Engineer: A helical methionine sits among the target residues this nanobody covers. The target is a bacterial TIGR04076 family protein: MRDPMLTAFAKEMLKMSDEDIEKVPPEQEQDFKNAMANFAKYRLVAEVAQARYCAAGVHVGQKLVLNGVQIDGDASDCPLCVGLIAPLERAWAVFLDRCYKNRDLTAPLGGVRCADPGLDAGGLGSVLFDVRIEEIG

The starting nanobody, numbered sequentially along its chain, is: EVQLVESGGGLVQPGGSLRLSCAASGRTSSIVVIGWFRQAPGQEREFVALIILKSDKIDYSDSAKGRFTISRDNAKNTVYLQMNSLKPEDTGVYFCAAIASGFFAALYWGQGTQVTVSS

Analyst: Every structure and binding outcome here is computed, not measured. Initially, binder Val33, Phe37, Leu50 and Ile99 surround that methionine, target Met5, while the CDR3 loop also reaches target Phe9, Met36 and Gln70. Each variant changes the incumbent, the best binder so far.

Engineer: In CDR3, is leucine 107 to proline with tyrosine 108 to valine going to bind worse?

Analyst: Yes, far worse in the prediction, with no reliable placement on the target. Leu107 had a backbone hydrogen bond with target Met36, and Tyr108 lay against target Ala40. Proline lacks an amide hydrogen and may break that bond, though neither change is isolated.

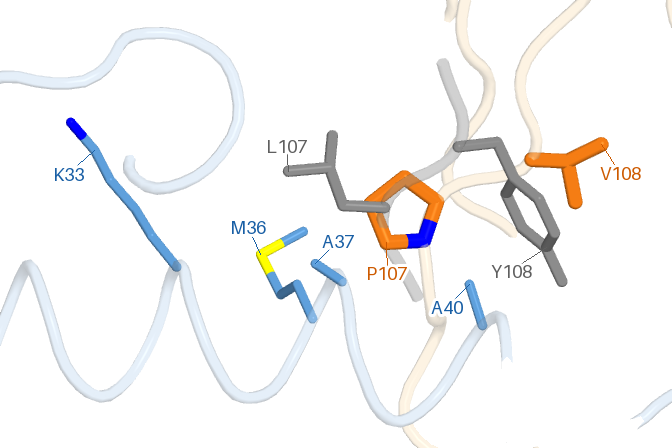
Leucine 107 to proline and tyrosine 108 to valine near target Met36 and Ala40, with old side chains gray, new ones orange and target residues blue. Here and below, any dashes link polar atoms that lie close in one sampled model; the discussion ignores those that don't recur across predictions.

Engineer: Is binding lost with isoleucine 34 to threonine in CDR1 and phenylalanine 103 to leucine in CDR3?

Analyst: No, predicted binding is preserved. Position 34 only grazes target Met5 either way. Leu103 loses target Asn67 but keeps Asp72 and the backbone hydrogen bond to Gln70. A tie leaves the incumbent in place.

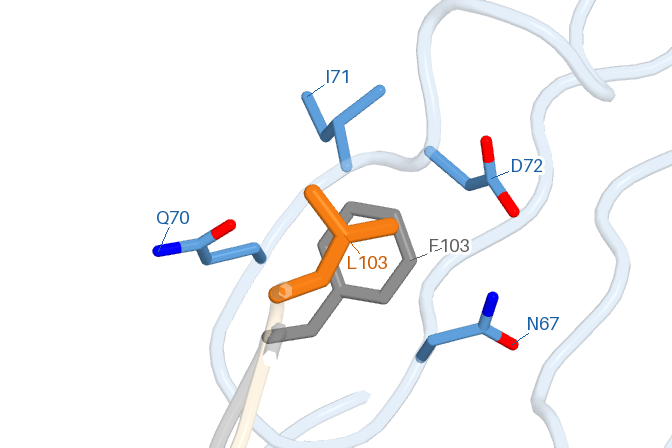
Phenylalanine 103 to leucine near target Asn67, Gln70 and Asp72.

Engineer: Can leucine 50 to asparagine in CDR2, with alanine 106 to glycine and tyrosine 108 to leucine in CDR3, out-bind the incumbent?

Analyst: No, it is predicted to fall short. Asn50 hydrogen-bonds to the target's Pro4 backbone but gives up Ala8. Gly106 only brushes target Ala40, which Leu108 still contacts. Reduced nonpolar packing may be the cost.

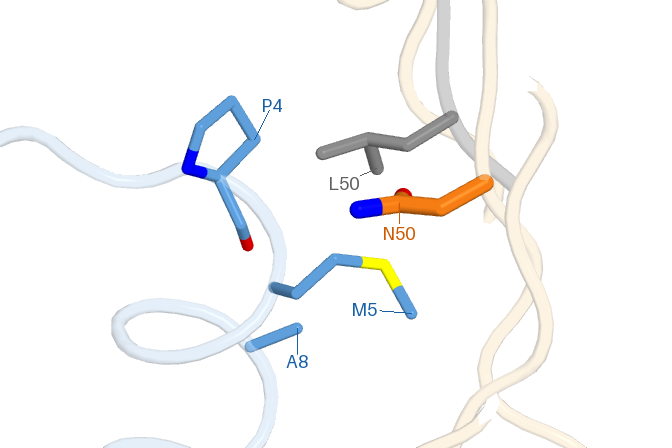
Leucine 50 to asparagine near target Pro4, Met5 and Ala8.

Engineer: With leucine 50 to methionine, plus serine 101 to glutamine and glycine 102 to isoleucine in CDR3, is the binder less sticky?

Analyst: No, equally sticky as modelled. Met50, flexible and nonpolar, keeps leucine's contacts. Gln101 still meets target Met13, and Ile102 finds no lasting partner.

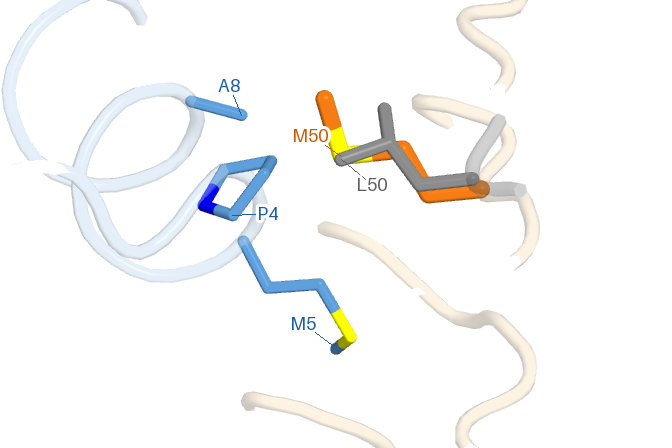
Leucine 50 to methionine near target Pro4, Met5 and Ala8.

Engineer: Is glycine 35 to leucine in CDR1, with phenylalanine 104 to leucine and leucine 107 to phenylalanine in CDR3, predicted to bind more strongly?

Analyst: No, it is predicted to be weaker. Leu35 reaches target Met5, and Phe107 adds target Met5, Leu6 and Phe9. But the binder shifts, and position 104 loses target Phe39 and Val69. Added bulk near Met5 may displace it.

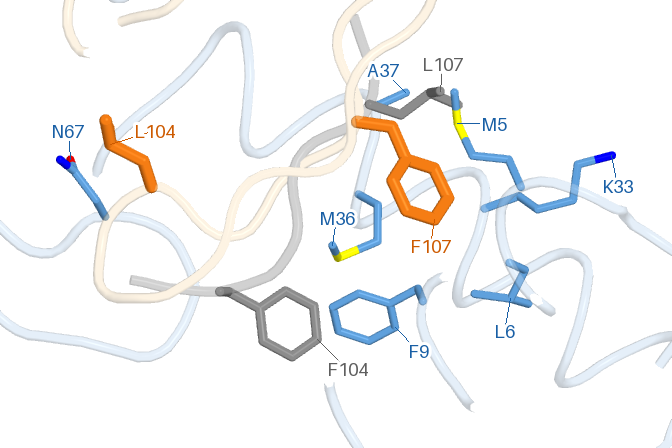
Leucine 107 to phenylalanine and phenylalanine 104 to leucine, with target Met5, Phe9, Met36 and Asn67.

Engineer: Is isoleucine 99 to tyrosine, in CDR3, going to bind worse?

Analyst: No, it is predicted to bind better and becomes the incumbent. Tyr99 keeps target Met5, Phe9 and Met36 and adds Leu6. The ring plausibly fills this hydrophobic patch more fully, although binder Lys57 loses its salt bridge to target Glu12.

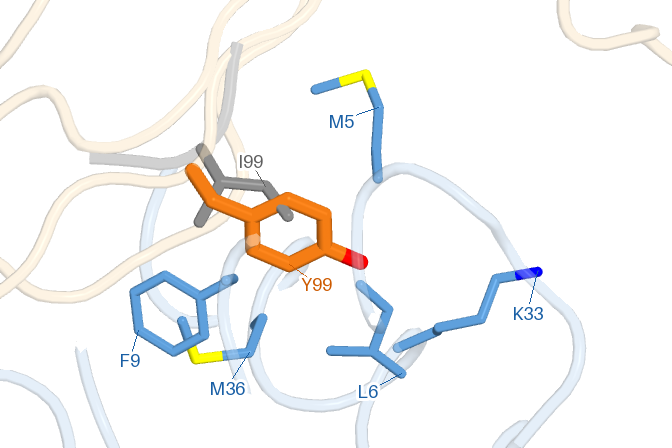
Isoleucine 99 to tyrosine near target Met5, Leu6, Phe9 and Met36.

Engineer: Is binding lost with phenylalanine 104 to lysine?

Analyst: No, computed binding holds level. Lysine keeps the contact with target Asn67 and forms a salt bridge with Asp72, perhaps only repaying the cost of shedding water.

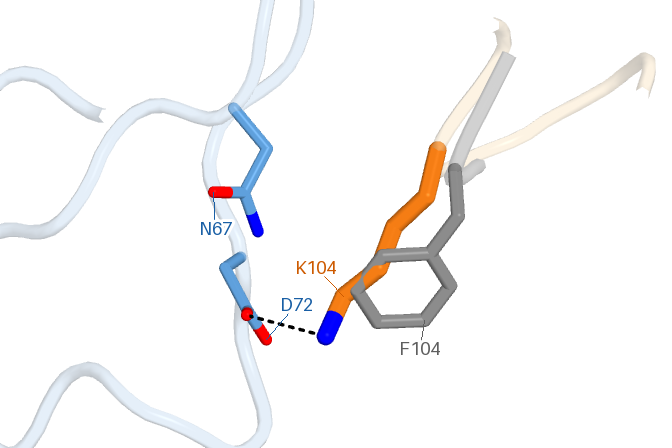
Phenylalanine 104 to lysine near target Asn67 and Asp72.

Engineer: Can arginine 27 to lysine in CDR1, with glycine 102 to aspartate and tyrosine 108 to serine, beat the incumbent?

Analyst: No, it falls short in the prediction. Position 27 was marginal already, but 102 loses its backbone hydrogen bond to target Gln70, 108 leaves target Ala40, and the binder shifts. Either loss could matter.

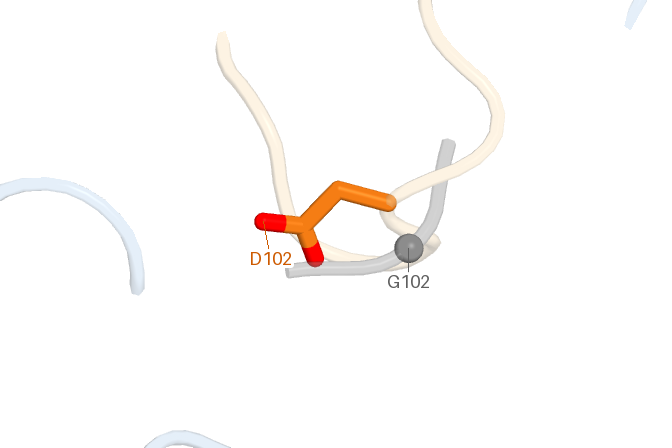
Glycine 102 to aspartate, with the old binder laid onto the new pose and no target residue close enough to draw.

Engineer: Does alanine 106 to methionine make the binder less sticky?

Analyst: No, it is expected to be equally sticky. Both side chains rest on target Phe39 and Ala40, so the extra length finds no new partner, although neighboring contacts rearrange.

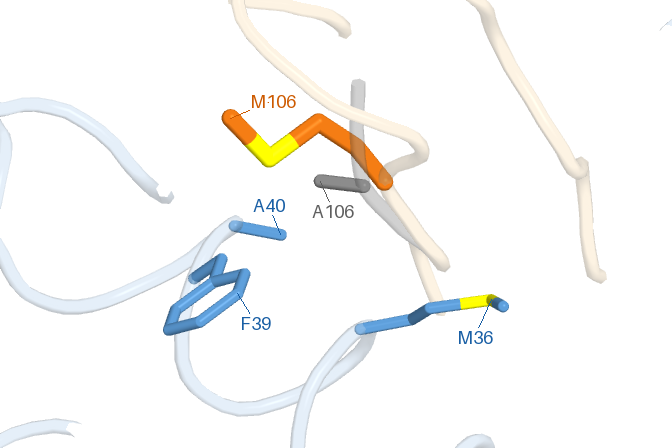
Alanine 106 to methionine near target Phe39 and Ala40.

Engineer: Is glycine 35 to leucine, with alanine 97 to phenylalanine in CDR3, predicted to strengthen binding?

Analyst: No, the prediction is far weaker, without a dependable binding arrangement. Gly35 skimmed target Met5 and Ala97 sat against it. Two large replacements probably leave that methionine too little room.

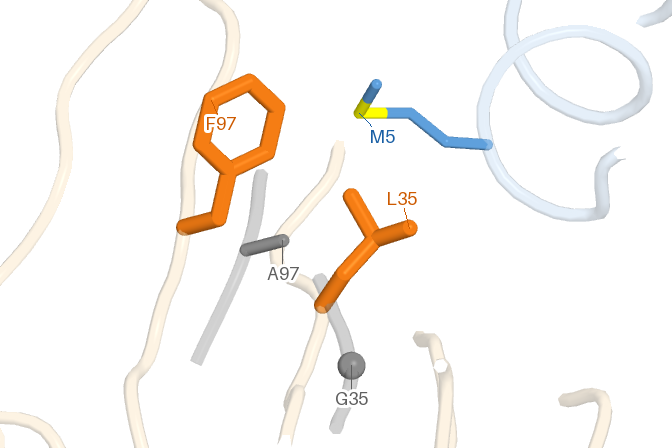
Alanine 97 to phenylalanine and glycine 35 to leucine near target Met5.

Engineer: Is phenylalanine 103 to leucine with phenylalanine 104 to lysine going to bind worse?

Analyst: No, better as modelled, and both join Tyr99 in the incumbent. Leu103 keeps target Gln70 and Asp72 but releases Ile71, while Lys104 forms a salt bridge with that aspartate. Each change appeared in an earlier tie, and the contacts don't explain why the pair helps.

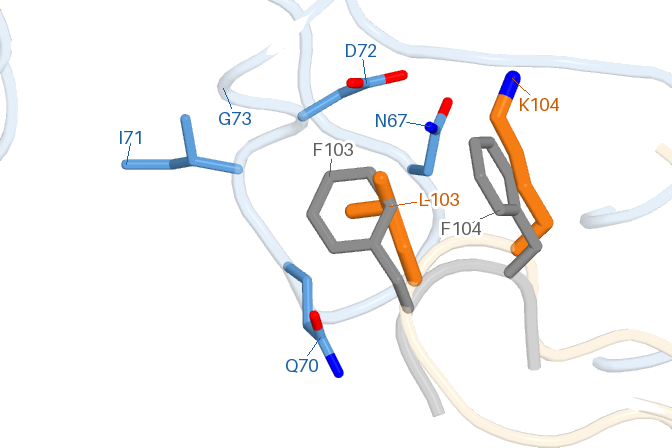
Phenylalanine 103 to leucine and phenylalanine 104 to lysine near target Asn67, Gln70 and Asp72.

Engineer: Is binding lost with leucine 50 to tyrosine and alanine 106 to glutamine?

Analyst: Yes, predicted binding declines sharply. Tyr50 keeps leucine's partners, but Gln106 loses target Phe39, and Lys104's salt bridge disappears. Crowding at 50 or polarity at 106 could be responsible.

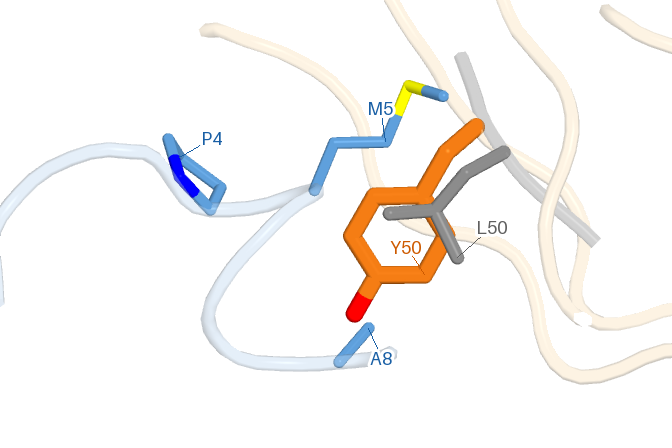
Leucine 50 to tyrosine near target Pro4, Met5 and Ala8.

Engineer: Can tyrosine 99 to isoleucine out-bind the incumbent?

Analyst: No, it is computed to fall short. Position 99 loses target Met36, and binder Val33 loses target Phe9, consistent with the smaller side chain underfilling this patch.

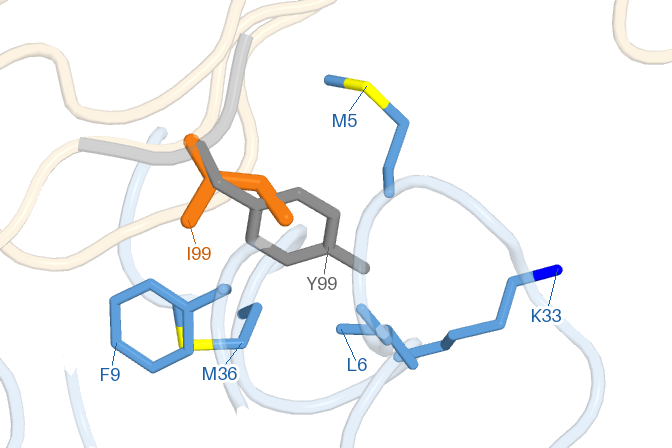
Tyrosine 99 to isoleucine near target Met5, Phe9 and Met36.

Engineer: With lysine 54 to arginine in CDR2 alongside tyrosine 99 to isoleucine, is the binder less sticky?

Analyst: Yes, less sticky in the prediction. Lys54 hardly reached target Glu12, and arginine has no consistent contact, so it apparently cannot offset Ile99 again losing target Met36.

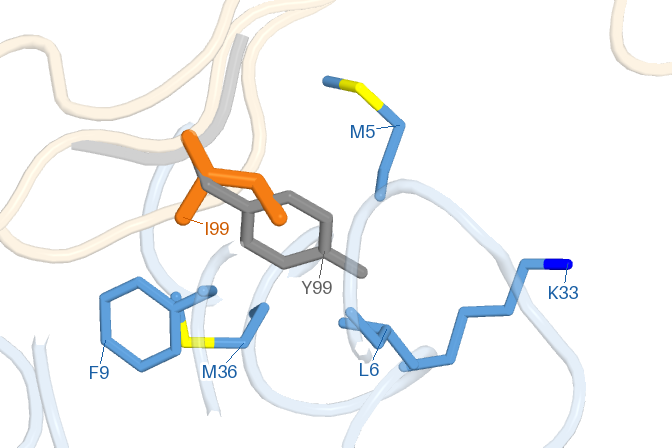
Tyrosine 99 to isoleucine near target Leu6, Phe9 and Met36.

Engineer: Is tyrosine 99 to isoleucine with serine 101 to tyrosine and alanine 105 to proline, all in CDR3, predicted to bind more strongly?

Analyst: Yes, it is modelled as stronger and becomes the incumbent. Tyr101 adds target Phe9 to Met13, Pro105 settles against target Phe9, Met36 and Phe39, and Ile99 keeps Met36 this time. Lys104 also gains a hydrogen bond to the target's Phe39 backbone. Since Ile99 alone was unfavorable, one or both new rings probably compensate by covering the same hydrophobic surface.

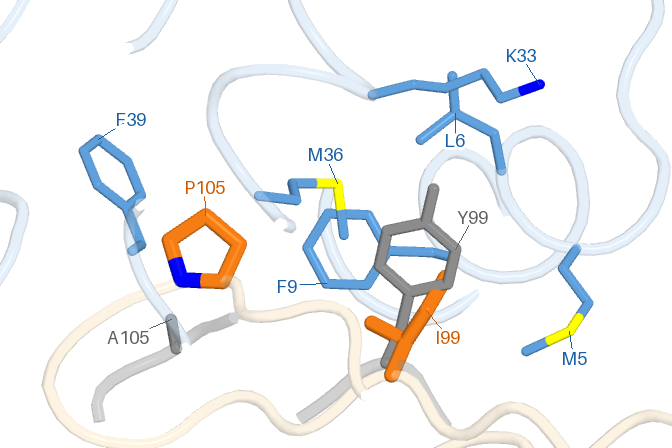
Tyrosine 99 to isoleucine and alanine 105 to proline near target Phe9, Met36 and Phe39.

Engineer: Is isoleucine 34 to threonine going to bind worse?

Analyst: No, about equally by prediction. Either residue scarcely meets target Met5, and Pro105 losing target Phe39 has no evident cost.

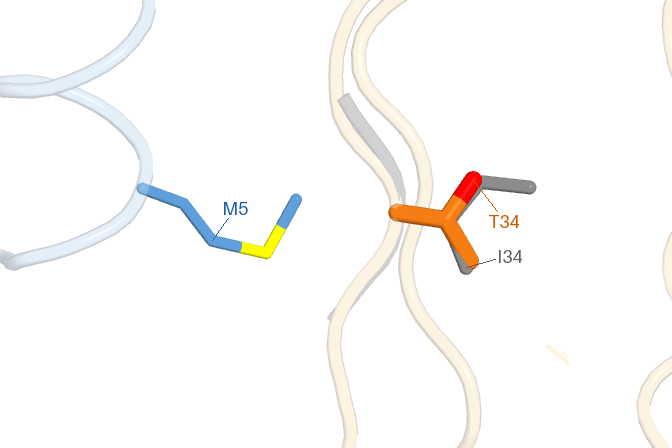
Isoleucine 34 to threonine near target Met5.

Engineer: Is binding lost with serine 55 to threonine in CDR2?

Analyst: No, modelled binding is preserved. Both small hydroxyl side chains only graze target Glu12, and the incumbent stays.

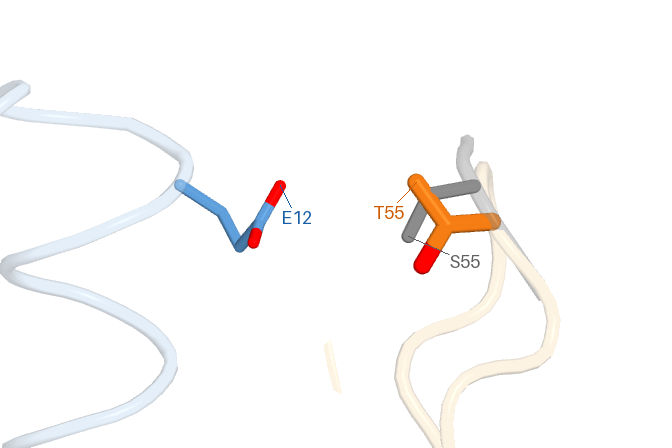
Serine 55 to threonine near target Glu12.

Engineer: Which design is best overall?

Analyst: The one carrying Tyr101, Leu103, Lys104 and Pro105, with a confidently modelled interface and far better predicted binding than the start: EVQLVESGGGLVQPGGSLRLSCAASGRTSSIVVIGWFRQAPGQEREFVALIILKSDKIDYSDSAKGRFTISRDNAKNTVYLQMNSLKPEDTGVYFCAAIAYGLKPALYWGQGTQVTVSS

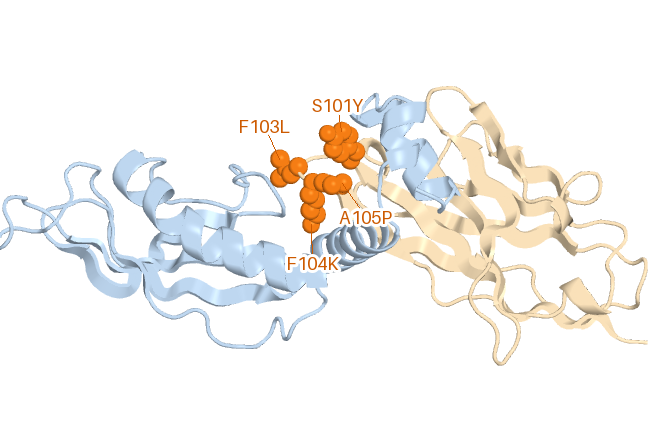
The final complex, target pale blue and binder pale orange, with side chains that differ from the start as orange spheres.

Engineer: What does this target want from a binder?

Analyst: The predictions favor hydrophobic coverage of target Met5, Phe9, Met13 and Met36, through binder Tyr99 or, better, Ile99 with Tyr101 and Pro105. They favor leucine or methionine at 50, and Leu103 paired with Lys104 against the polar loop around target Gln70. Binder Leu107's backbone bond to target Met36 and Tyr108's contact with target Ala40 look worth keeping, while 34 and 55 tolerate threonine.

The cautions all come from combined changes. The predictions disfavor bulk at 35 and 97, proline at 107, and variants replacing both Leu50 and Ala106 with asparagine and glycine or with tyrosine and glutamine.